# Shaping a helical minibinder for an almond DUF4219 protein

How does a binder cover a surface where oily side chains lie right beside charged ones? That is the problem posed by this site on a DUF4219 domain-containing protein from Prunus dulcis, the almond. Its helices and loops mix leucine, methionine and phenylalanine with arginine, glutamine and acidic residues. Burying nonpolar surface generally helps binding, while burying a polar group without a partner carries a cost.

The target sequence, which may be one domain of the protein: MASEPGTAELRTPVFNGENYEFWSIRMKTILKSHGLWDLVENGFDVSDPKPGKEEEEGSKVAEVEKSTMAEILMKDARALGLIQSAVSDQIFPKILNEETSKGAWDILKQEFRGDK

The starting binder, 91 residues long: DEEEDEEKLEELLSEIIFVFKLMVFWRNKINAAEDELDDSDDDDDDDEFMRKMLKKMKKFLRRHRVVFDLLVEEAEELAEKIIRKRRRKSN

Predicted starting complex, target first:
Amino acid sequence: MASEPGTAELRTPVFNGENYEFWSIRMKTILKSHGLWDLVENGFDVSDPKPGKEEEEGSKVAEVEKSTMAEILMKDARALGLIQSAVSDQIFPKILNEETSKGAWDILKQEFRGDK
Amino acid sequence: DEEEDEEKLEELLSEIIFVFKLMVFWRNKINAAEDELDDSDDDDDDDEFMRKMLKKMKKFLRRHRVVFDLLVEEAEELAEKIIRKRRRKSN
């Protein structure tokens, strides 16, 4: 059971800071196969209030379907986890503070896309 | 229909396995980080950074556990529905 996650079981390529373009293409393919790429690329920006540090007094927004928002958050958690499993220990801290899959993906894209 | 329910159950089981693998991944990373802190046995800035990382890792593991539990509940409900339909047909 020693060599479990990240490479053998999840079948994700591991980004070590090199060859970002090849890694990103393979990760997009994997994310698409799980139905998660649209969420990673576009994020989610529904009108639902987020659990935040403090509630603004203006939480008079019409209640929306919480089950739909919960489903989006569950999908995003899976997408974020998949991305986090696909980076080396040296890269992992760069995205650990991101709480959305789009946030994590965009950090890597910003830092490593177009190494010329 | 029962074929549709069975296909959805297979999809749920696949998602459960996927989330379980993520939970194993996070548990292993947390264990490795805890082992590093125990071996270091020191109080420098690197240890404090690792403790903050551990808190975030445990938060992500907890989120995956919530997702796992919700998927299992949904799968159990669907399995019971399928069993009830089979019993009615066999009677």

All structures and changes in binding described here come from computation, not measurement. The binder meets the target through two helices, with position 18 on helix 1 and position 60 on helix 2 as landmarks. Each round makes several replacements in the parent sequence, meaning the best design so far, and is judged against it.

## Helix 1 and the central target surface

Q: What do L22F and W26Y do in round 1?

A: Predicted binding is about the same, so the starting design remains the parent sequence. Binder Leu22 rests on target Gly81, and the larger Phe22 also reaches target Leu10, Arg78 and Leu82. Binder Tyr26 gives up tryptophan's contact with target Phe92, but adds a hydrogen bond to target Gln84. A broader footprint brings no net benefit here.

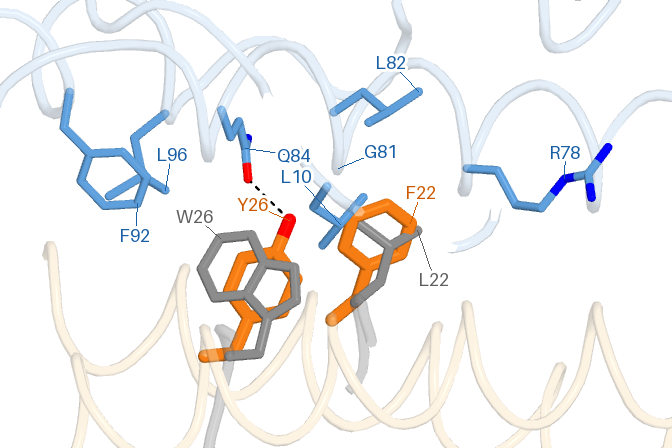
L22F and W26Y, with old side chains gray, new ones orange and target residues, including Gly81, Gln84 and Phe92, blue. In every panel, a dashed line is a polar contact in that particular model; some don't hold up in repeat predictions, and the text doesn't count them.

Q: In round 2, what happens when W26Y is paired with F18L?

A: There is a large predicted gain, and this becomes the parent sequence. Binder Leu18 keeps phenylalanine's contacts with target His34, Arg78 and Leu82, dropping the one with Leu10. Tyr26 again hydrogen-bonds to target Gln84, while binder Phe25 picks up target Phe92. Comparison with round 1 suggests that the smaller, flexible leucine fits well at 18, though neither replacement is tested alone.

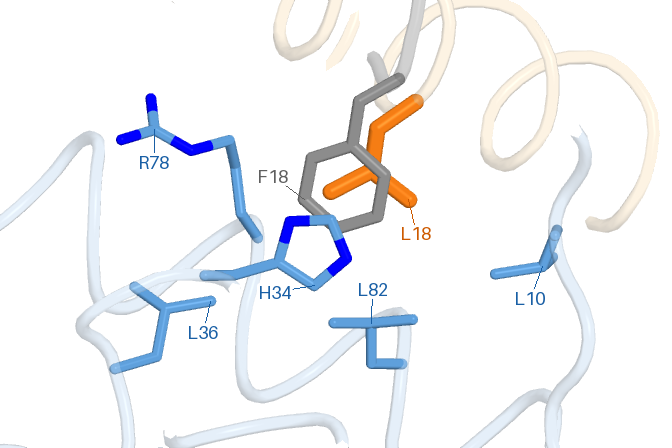
F18L among target Leu10, His34, Arg78 and Leu82.

Q: How does round 3 go, with K29L and L71D?

A: The variant is predicted to bind far worse, with no dependable binding arrangement. In the parent sequence, binder Lys29 forms a salt bridge with target Asp89 and lies against Phe92, while binder Leu71 touches target Met74. Leucine cannot make that salt bridge, and aspartate is a poor partner for methionine, so either could be responsible.

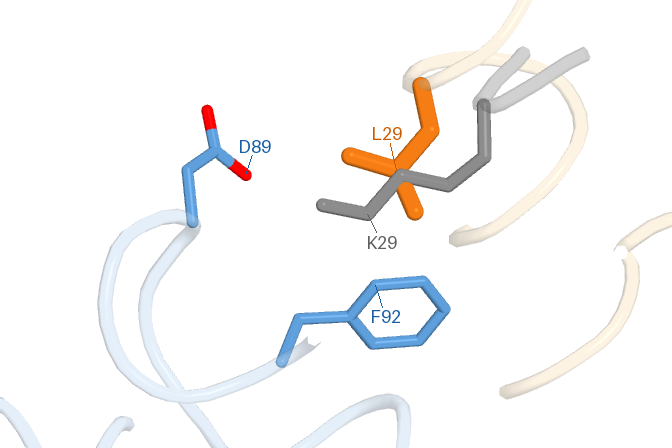
K29L overlaid on the parent's pose, beside target Asp89 and Phe92.

Q: What comes of L18Y and Y26E in round 4?

A: A large predicted loss follows, and the model cannot place the binder reliably. Tyrosine may crowd the space binder Leu18 fills beside target His34, Arg78 and Leu82. Glutamate at 26 swaps the aromatic ring next to target Gln84 for a charge that may be costly to bury.

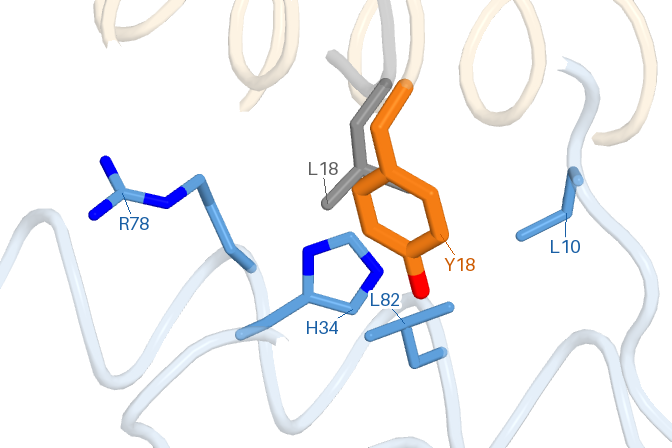
L18Y overlaid on the parent's pose, near target His34, Arg78 and Leu82.

Q: Round 5 brings L22A and K59R. What is the result?

A: Predicted binding is much weaker. In this parent sequence, binder Leu22 spans target Leu10, Arg78 and Gly81, whereas alanine only grazes Gly81. Binder Arg59 preserves lysine's salt bridge with target Glu99, so lost packing at 22 is the likelier cause. Glycine has no side chain, leaving the binder to supply the bulk there.

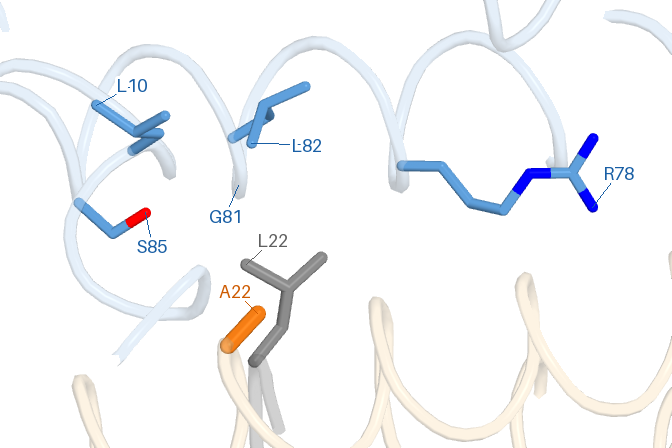
L22A facing target Leu10, Arg78 and Gly81.

## Helix 2 and the edges of the site

Q: How do L18V, K56E and V67A fare in round 6?

A: Predicted binding hardly changes, and the parent sequence stays. Of leucine's partners, binder Val18 keeps only target Arg78. Binder Glu56 still touches target Leu96, but puts a like charge near Glu99 where lysine formed a salt bridge. Binder Ala67 still reaches target Met74. The contacts look poorer and do not explain the unchanged result.

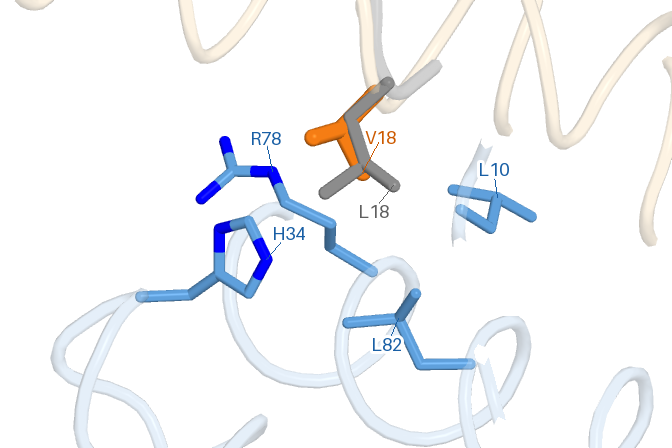
L18V near target His34, Arg78 and Leu82.

Q: What about F60H and E73L in round 7?

A: This pair is predicted to bind better and is carried forward. Binder Phe60 lies against target Leu80, Gln84 and Leu96; histidine instead hydrogen-bonds to the Leu96 backbone. Binder Arg63 also gains a hydrogen bond to the backbone of target Glu99. Polar partners may suit this loop, although an indirect effect of binder Leu73 is possible, since neither it nor the glutamate it replaces has a lasting target contact.

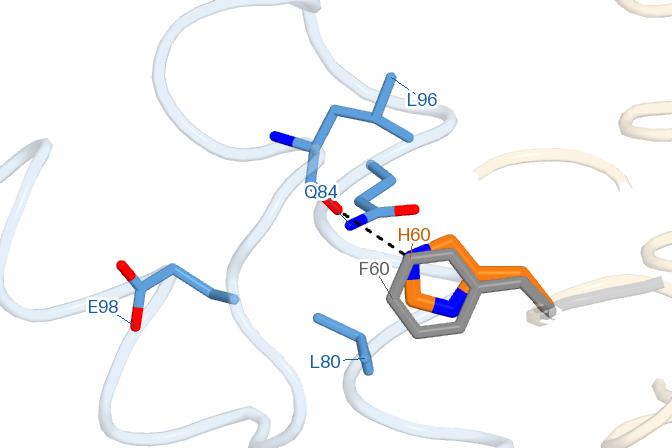
F60H beside target Leu80, Gln84 and Leu96.

Q: Round 8 introduces F20G and K59E. How does the design respond?

A: Predicted binding is essentially level, and neither replacement is kept. Binder position 20 has no stable contact with the target before or after. Reversing the charge at binder position 59 removes the salt bridge to target Glu99, which suggests that this pairing contributes little, perhaps because water competes for both charges.

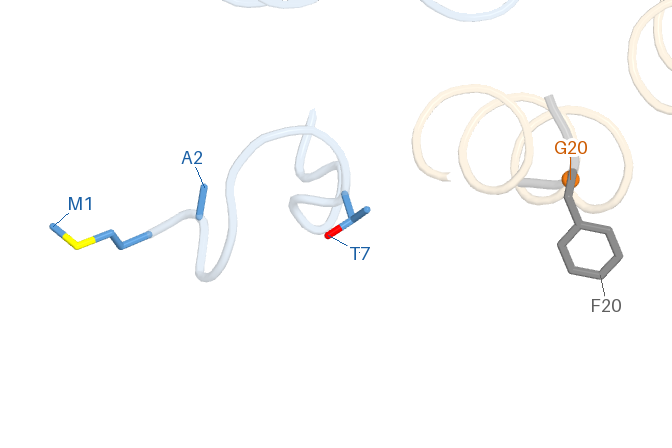
F20G with target Met1, Ala2 and Thr7.

Q: What follows from L22A and L70Q in round 9?

A: The outcome is a large predicted loss. Binder Ala22 holds none of leucine's contacts, and the polar Gln70 leaves target Met74. The binder shifts, and its Leu18 loses target Arg78. Together with round 5, this points to alanine being too small at 22, though Gln70 may add to the loss.

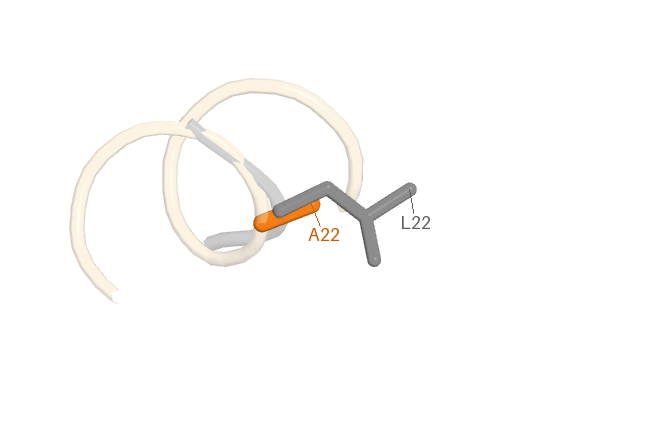
L22A, with the parent binder overlaid on the new pose and no target residue near enough to draw.

## The helix 1 face, from target Arg78 to Phe92

Q: Where do E15I, L22Y and Y26M lead in round 10?

A: They are predicted to bind far worse, and no trustworthy pose emerges. Isoleucine cannot reproduce binder Glu15's salt bridge with target Arg78, and methionine lacks the hydroxyl that binder Tyr26 offers target Gln84. Since Phe22 is tolerated in round 1, any difficulty with Tyr22 may involve its hydroxyl more than its ring. The three effects cannot be separated.

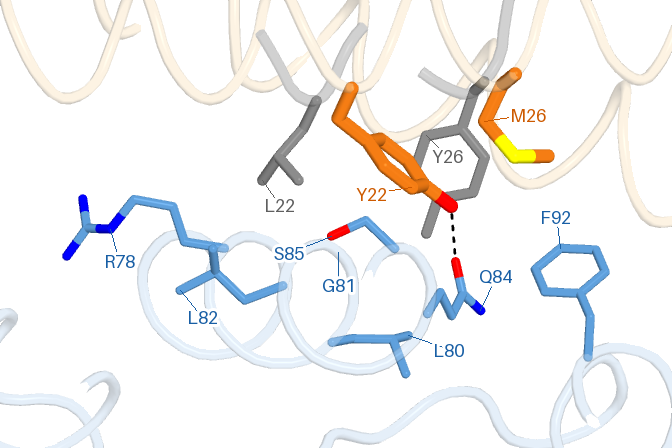
L22Y and Y26M near target Arg78, Gly81, Gln84 and Phe92.

Q: What is the effect of K21R and F25M in round 11?

A: Predicted binding is weaker. Binder Lys21 lies along target Ala8 and Leu10, but arginine finds no lasting contact. Binder Phe25 covers target Gln84, Ser85 and Phe92, while methionine retains only Phe92. Binder Leu18 and Val19 also lose target Arg78. Both replacements keep the broad chemical class, so shape probably matters here.

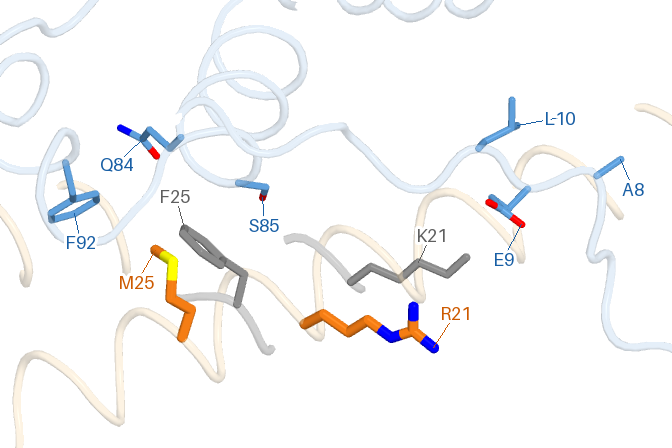
F25M and K21R with target Ala8, Leu10, Gln84, Ser85 and Phe92.

Q: In round 12, how do L22I, K29F and M57W perform?

A: A large loss is predicted. The binder moves, and its Ile22 sits on target Gly81, Gln84 and Ser85, away from Leu10 and Arg78. Binder Phe29 touches target Phe92 and Leu96 but cannot pair with Asp89. Binder Trp57 trades methionine's contact with target Phe92 for a hydrogen bond to Asn97. The new contacts apparently fail to compensate as binder Leu18 leaves target Arg78 and Leu82.

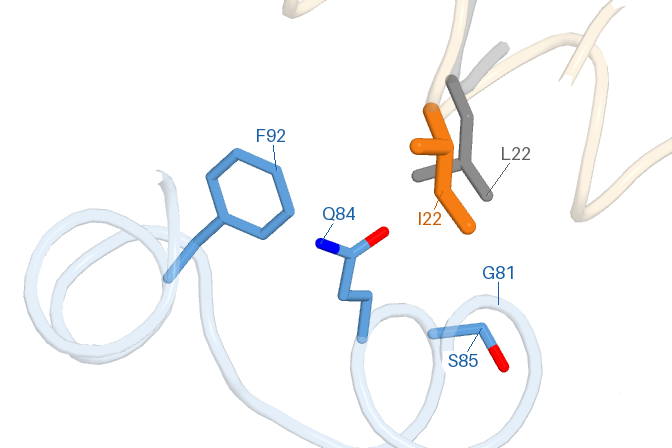
L22I near target Gly81, Gln84 and Ser85, with the parent binder overlaid on the new pose.

Q: What do L18F and F25I bring in round 13?

A: Predicted binding is far weaker, and the binder's placement is uncertain. Phe18 restores the starting residue beside target His34, Arg78 and Leu82, undoing part of round 2. Isoleucine at 25, branched close to the backbone, probably cannot match the ring's reach across target Gln84, Ser85 and Phe92.

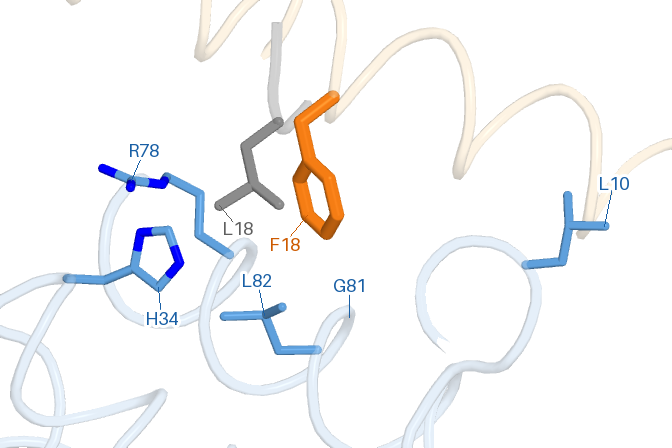
L18F beside target Leu10, His34, Arg78 and Leu82.

## Both helices, from target Met74 to the Leu96 loop

Q: Round 14 combines H60I, R63L and L71F. What happens?

A: The variant is predicted to bind worse. Binder His60 and Arg63 hydrogen-bond to the backbone of target Leu96 and Glu99, respectively, and Arg63 also pairs with target Asp76. Their nonpolar replacements can do none of this and only brush the surface. Binder Phe71 keeps target Met74 and adds Arg78, seemingly too little to offset the missing polar bonds.

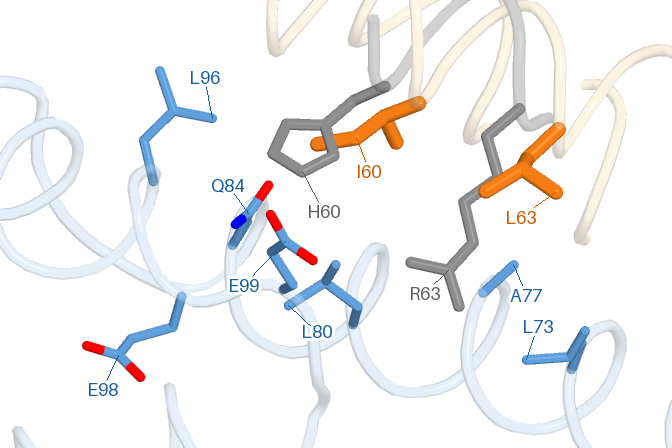
R63L and H60I near target Ala77, Leu80, Leu96 and Glu99.

Q: How does round 15 turn out, with K29W, K56I and H64Q?

A: It gives a large predicted loss. Binder Trp29 keeps neither of lysine's partners, target Asp89 and Phe92, and the pose shifts, taking binder Leu18 off target Arg78 and Leu82. Binder Ile56 still touches target Leu96 and Asn97, and Gln64 retains histidine's hydrogen bond to the target Ala77 backbone. Position 29 is therefore the leading suspect, consistent with rounds 3 and 12.

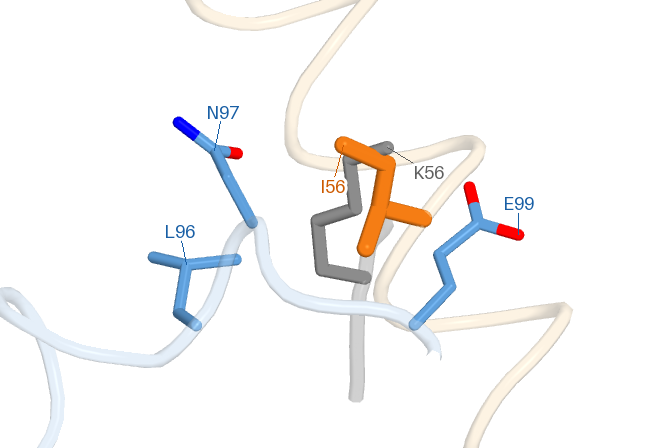
K56I alongside target Leu96, Asn97 and Glu99.

Q: What results from L18F and L70P in round 16?

A: The pair is predicted to bind much worse. Binder Phe18 exchanges target His34 for Leu10 while keeping Arg78 and Leu82. Binder Pro70 loses leucine's contact with target Met74, and neighboring Leu71 loses it too. Proline lacks the backbone NH that a helix needs, so it may distort helix 2, leaving the share due to Phe18 unclear.

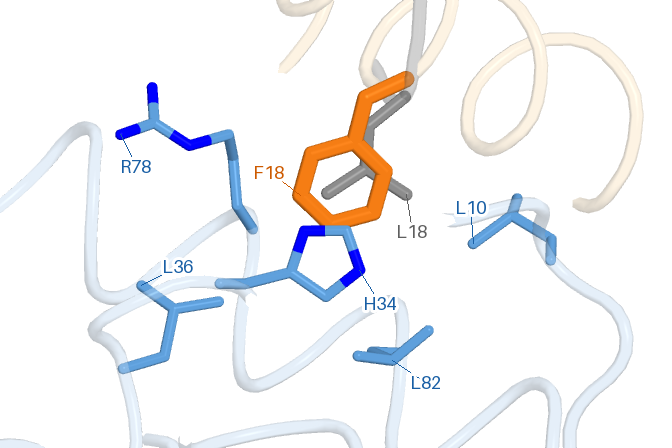
L18F with target Leu10, His34, Arg78 and Leu82.

Q: And Y26F with F49M, in round 17?

A: No real change is predicted, so the parent sequence stands. Binder Phe26 lacks tyrosine's hydrogen bond but lies against target Gln84 and Phe92, while binder His60 now hydrogen-bonds to Gln84. Binder Met49 loses phenylalanine's contact with target Pro93. Neither that contact nor the tyrosine hydroxyl appears essential.

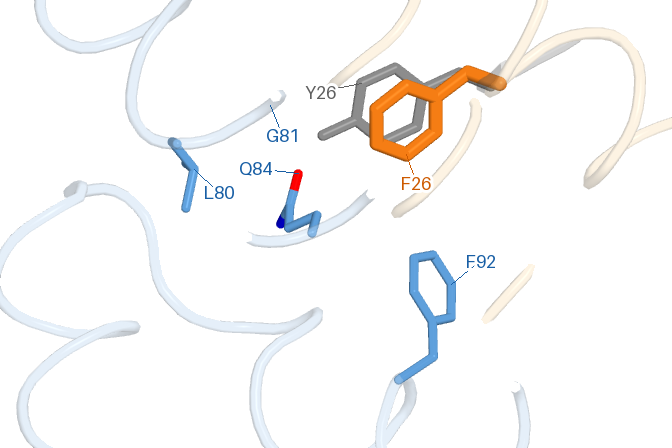
Y26F near target Gly81, Gln84 and Phe92.

Q: What do E15Y, L22E and K59L do in round 18?

A: Predicted binding is far weaker, with no convincing pose. Binder positions 15 and 59 can no longer form salt bridges with target Arg78 and Glu99, though the latter seems dispensable in round 8. A plausible cause is binder Glu22, which puts a charge where leucine fits against target Leu10, Arg78 and Gly81.

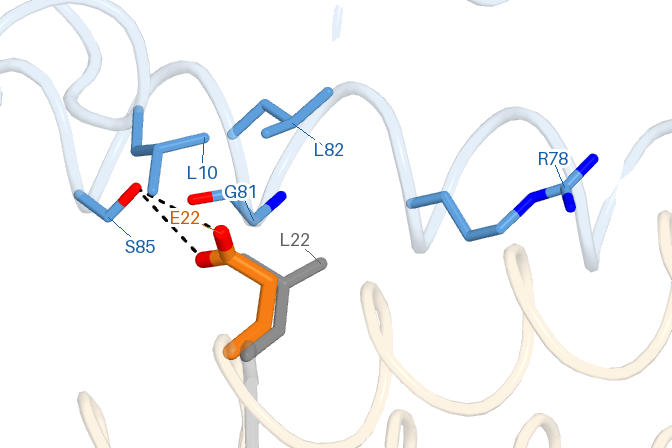
L22E opposite target Leu10, Arg78 and Gly81.

Q: What is the outcome of E15A, K56M and E74M in round 19?

A: There is a predicted gain, and all three are kept. Binder Ala15 still touches target Arg78 without glutamate's salt bridge. Binder Met56 keeps lysine's contacts with target Leu96 and Asn97, now without a charge. Binder Glu74 has no lasting contact, but methionine there reaches the target's own Met74. Added nonpolar packing may explain the gain, though no single replacement is isolated.

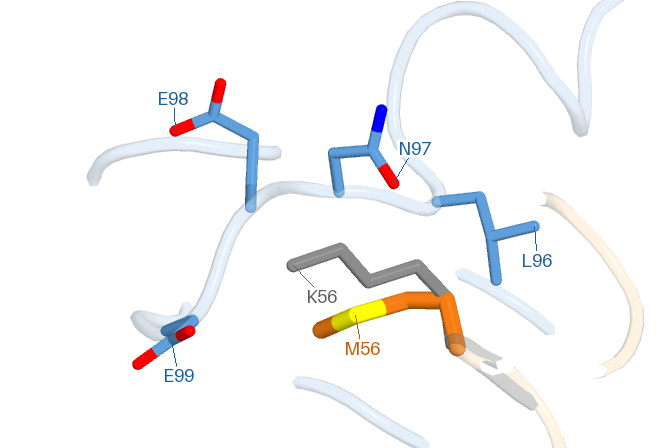
K56M beside target Leu96, Asn97 and Glu99.

## The whole interface

The round 19 design is the best overall, carrying E15A, F18L, W26Y, K56M, F60H, E73L and E74M. It is predicted to bind far better than the starting binder, and its interface is modelled with confidence.

Its sequence: DEEEDEEKLEELLSAIILVFKLMVFYRNKINAAEDELDDSDDDDDDDEFMRKMLKMMKKHLRRHRVVFDLLVLMAEELAEKIIRKRRRKSN

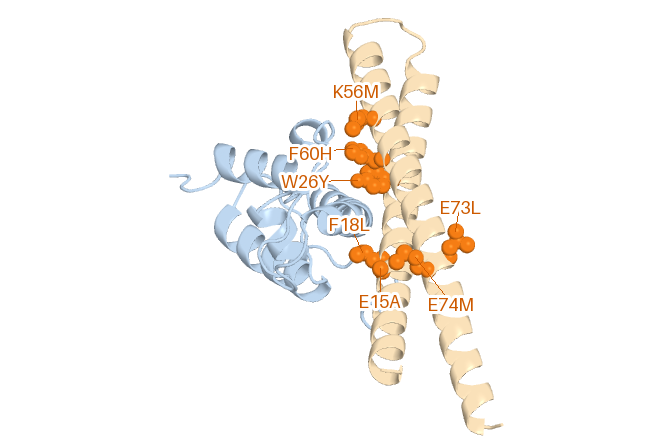
The final complex, with the target pale blue, the binder pale orange and side chains that differ from the start as orange spheres.

Q: What does this target want from a binder?

A: Because replacements come in groups, each preference is an inference. On binder helix 1, the predictions favor medium-sized nonpolar side chains against target Arg78 and its neighbors: leucine at 18, where valine is tolerated, and leucine at 22, where phenylalanine is tolerated. They favor aromatic rings at 25 and 26, around target Gln84 and Phe92, and lysine at 21 and 29, reaching target Leu10 and Asp89 respectively.

On binder helix 2, they favor methionines at 53, 56 and 57 around target Leu96, hydrogen-bonding His60 and Arg63 facing the target's loop backbone, and nonpolar residues at 67, 70, 71 and 74 around target Met74. Salt bridges from binder positions 15, 56 and 59 appear dispensable.

The predictions argue against aromatic bulk at binder position 18; alanine, isoleucine, tyrosine or glutamate at 22; removing the ring at 25 or 26; and hydrophobic replacements for Lys29. They also disfavor stripping the polar groups from 60 and 63 together, or placing proline or polar side chains at 70 and 71, opposite target Met74.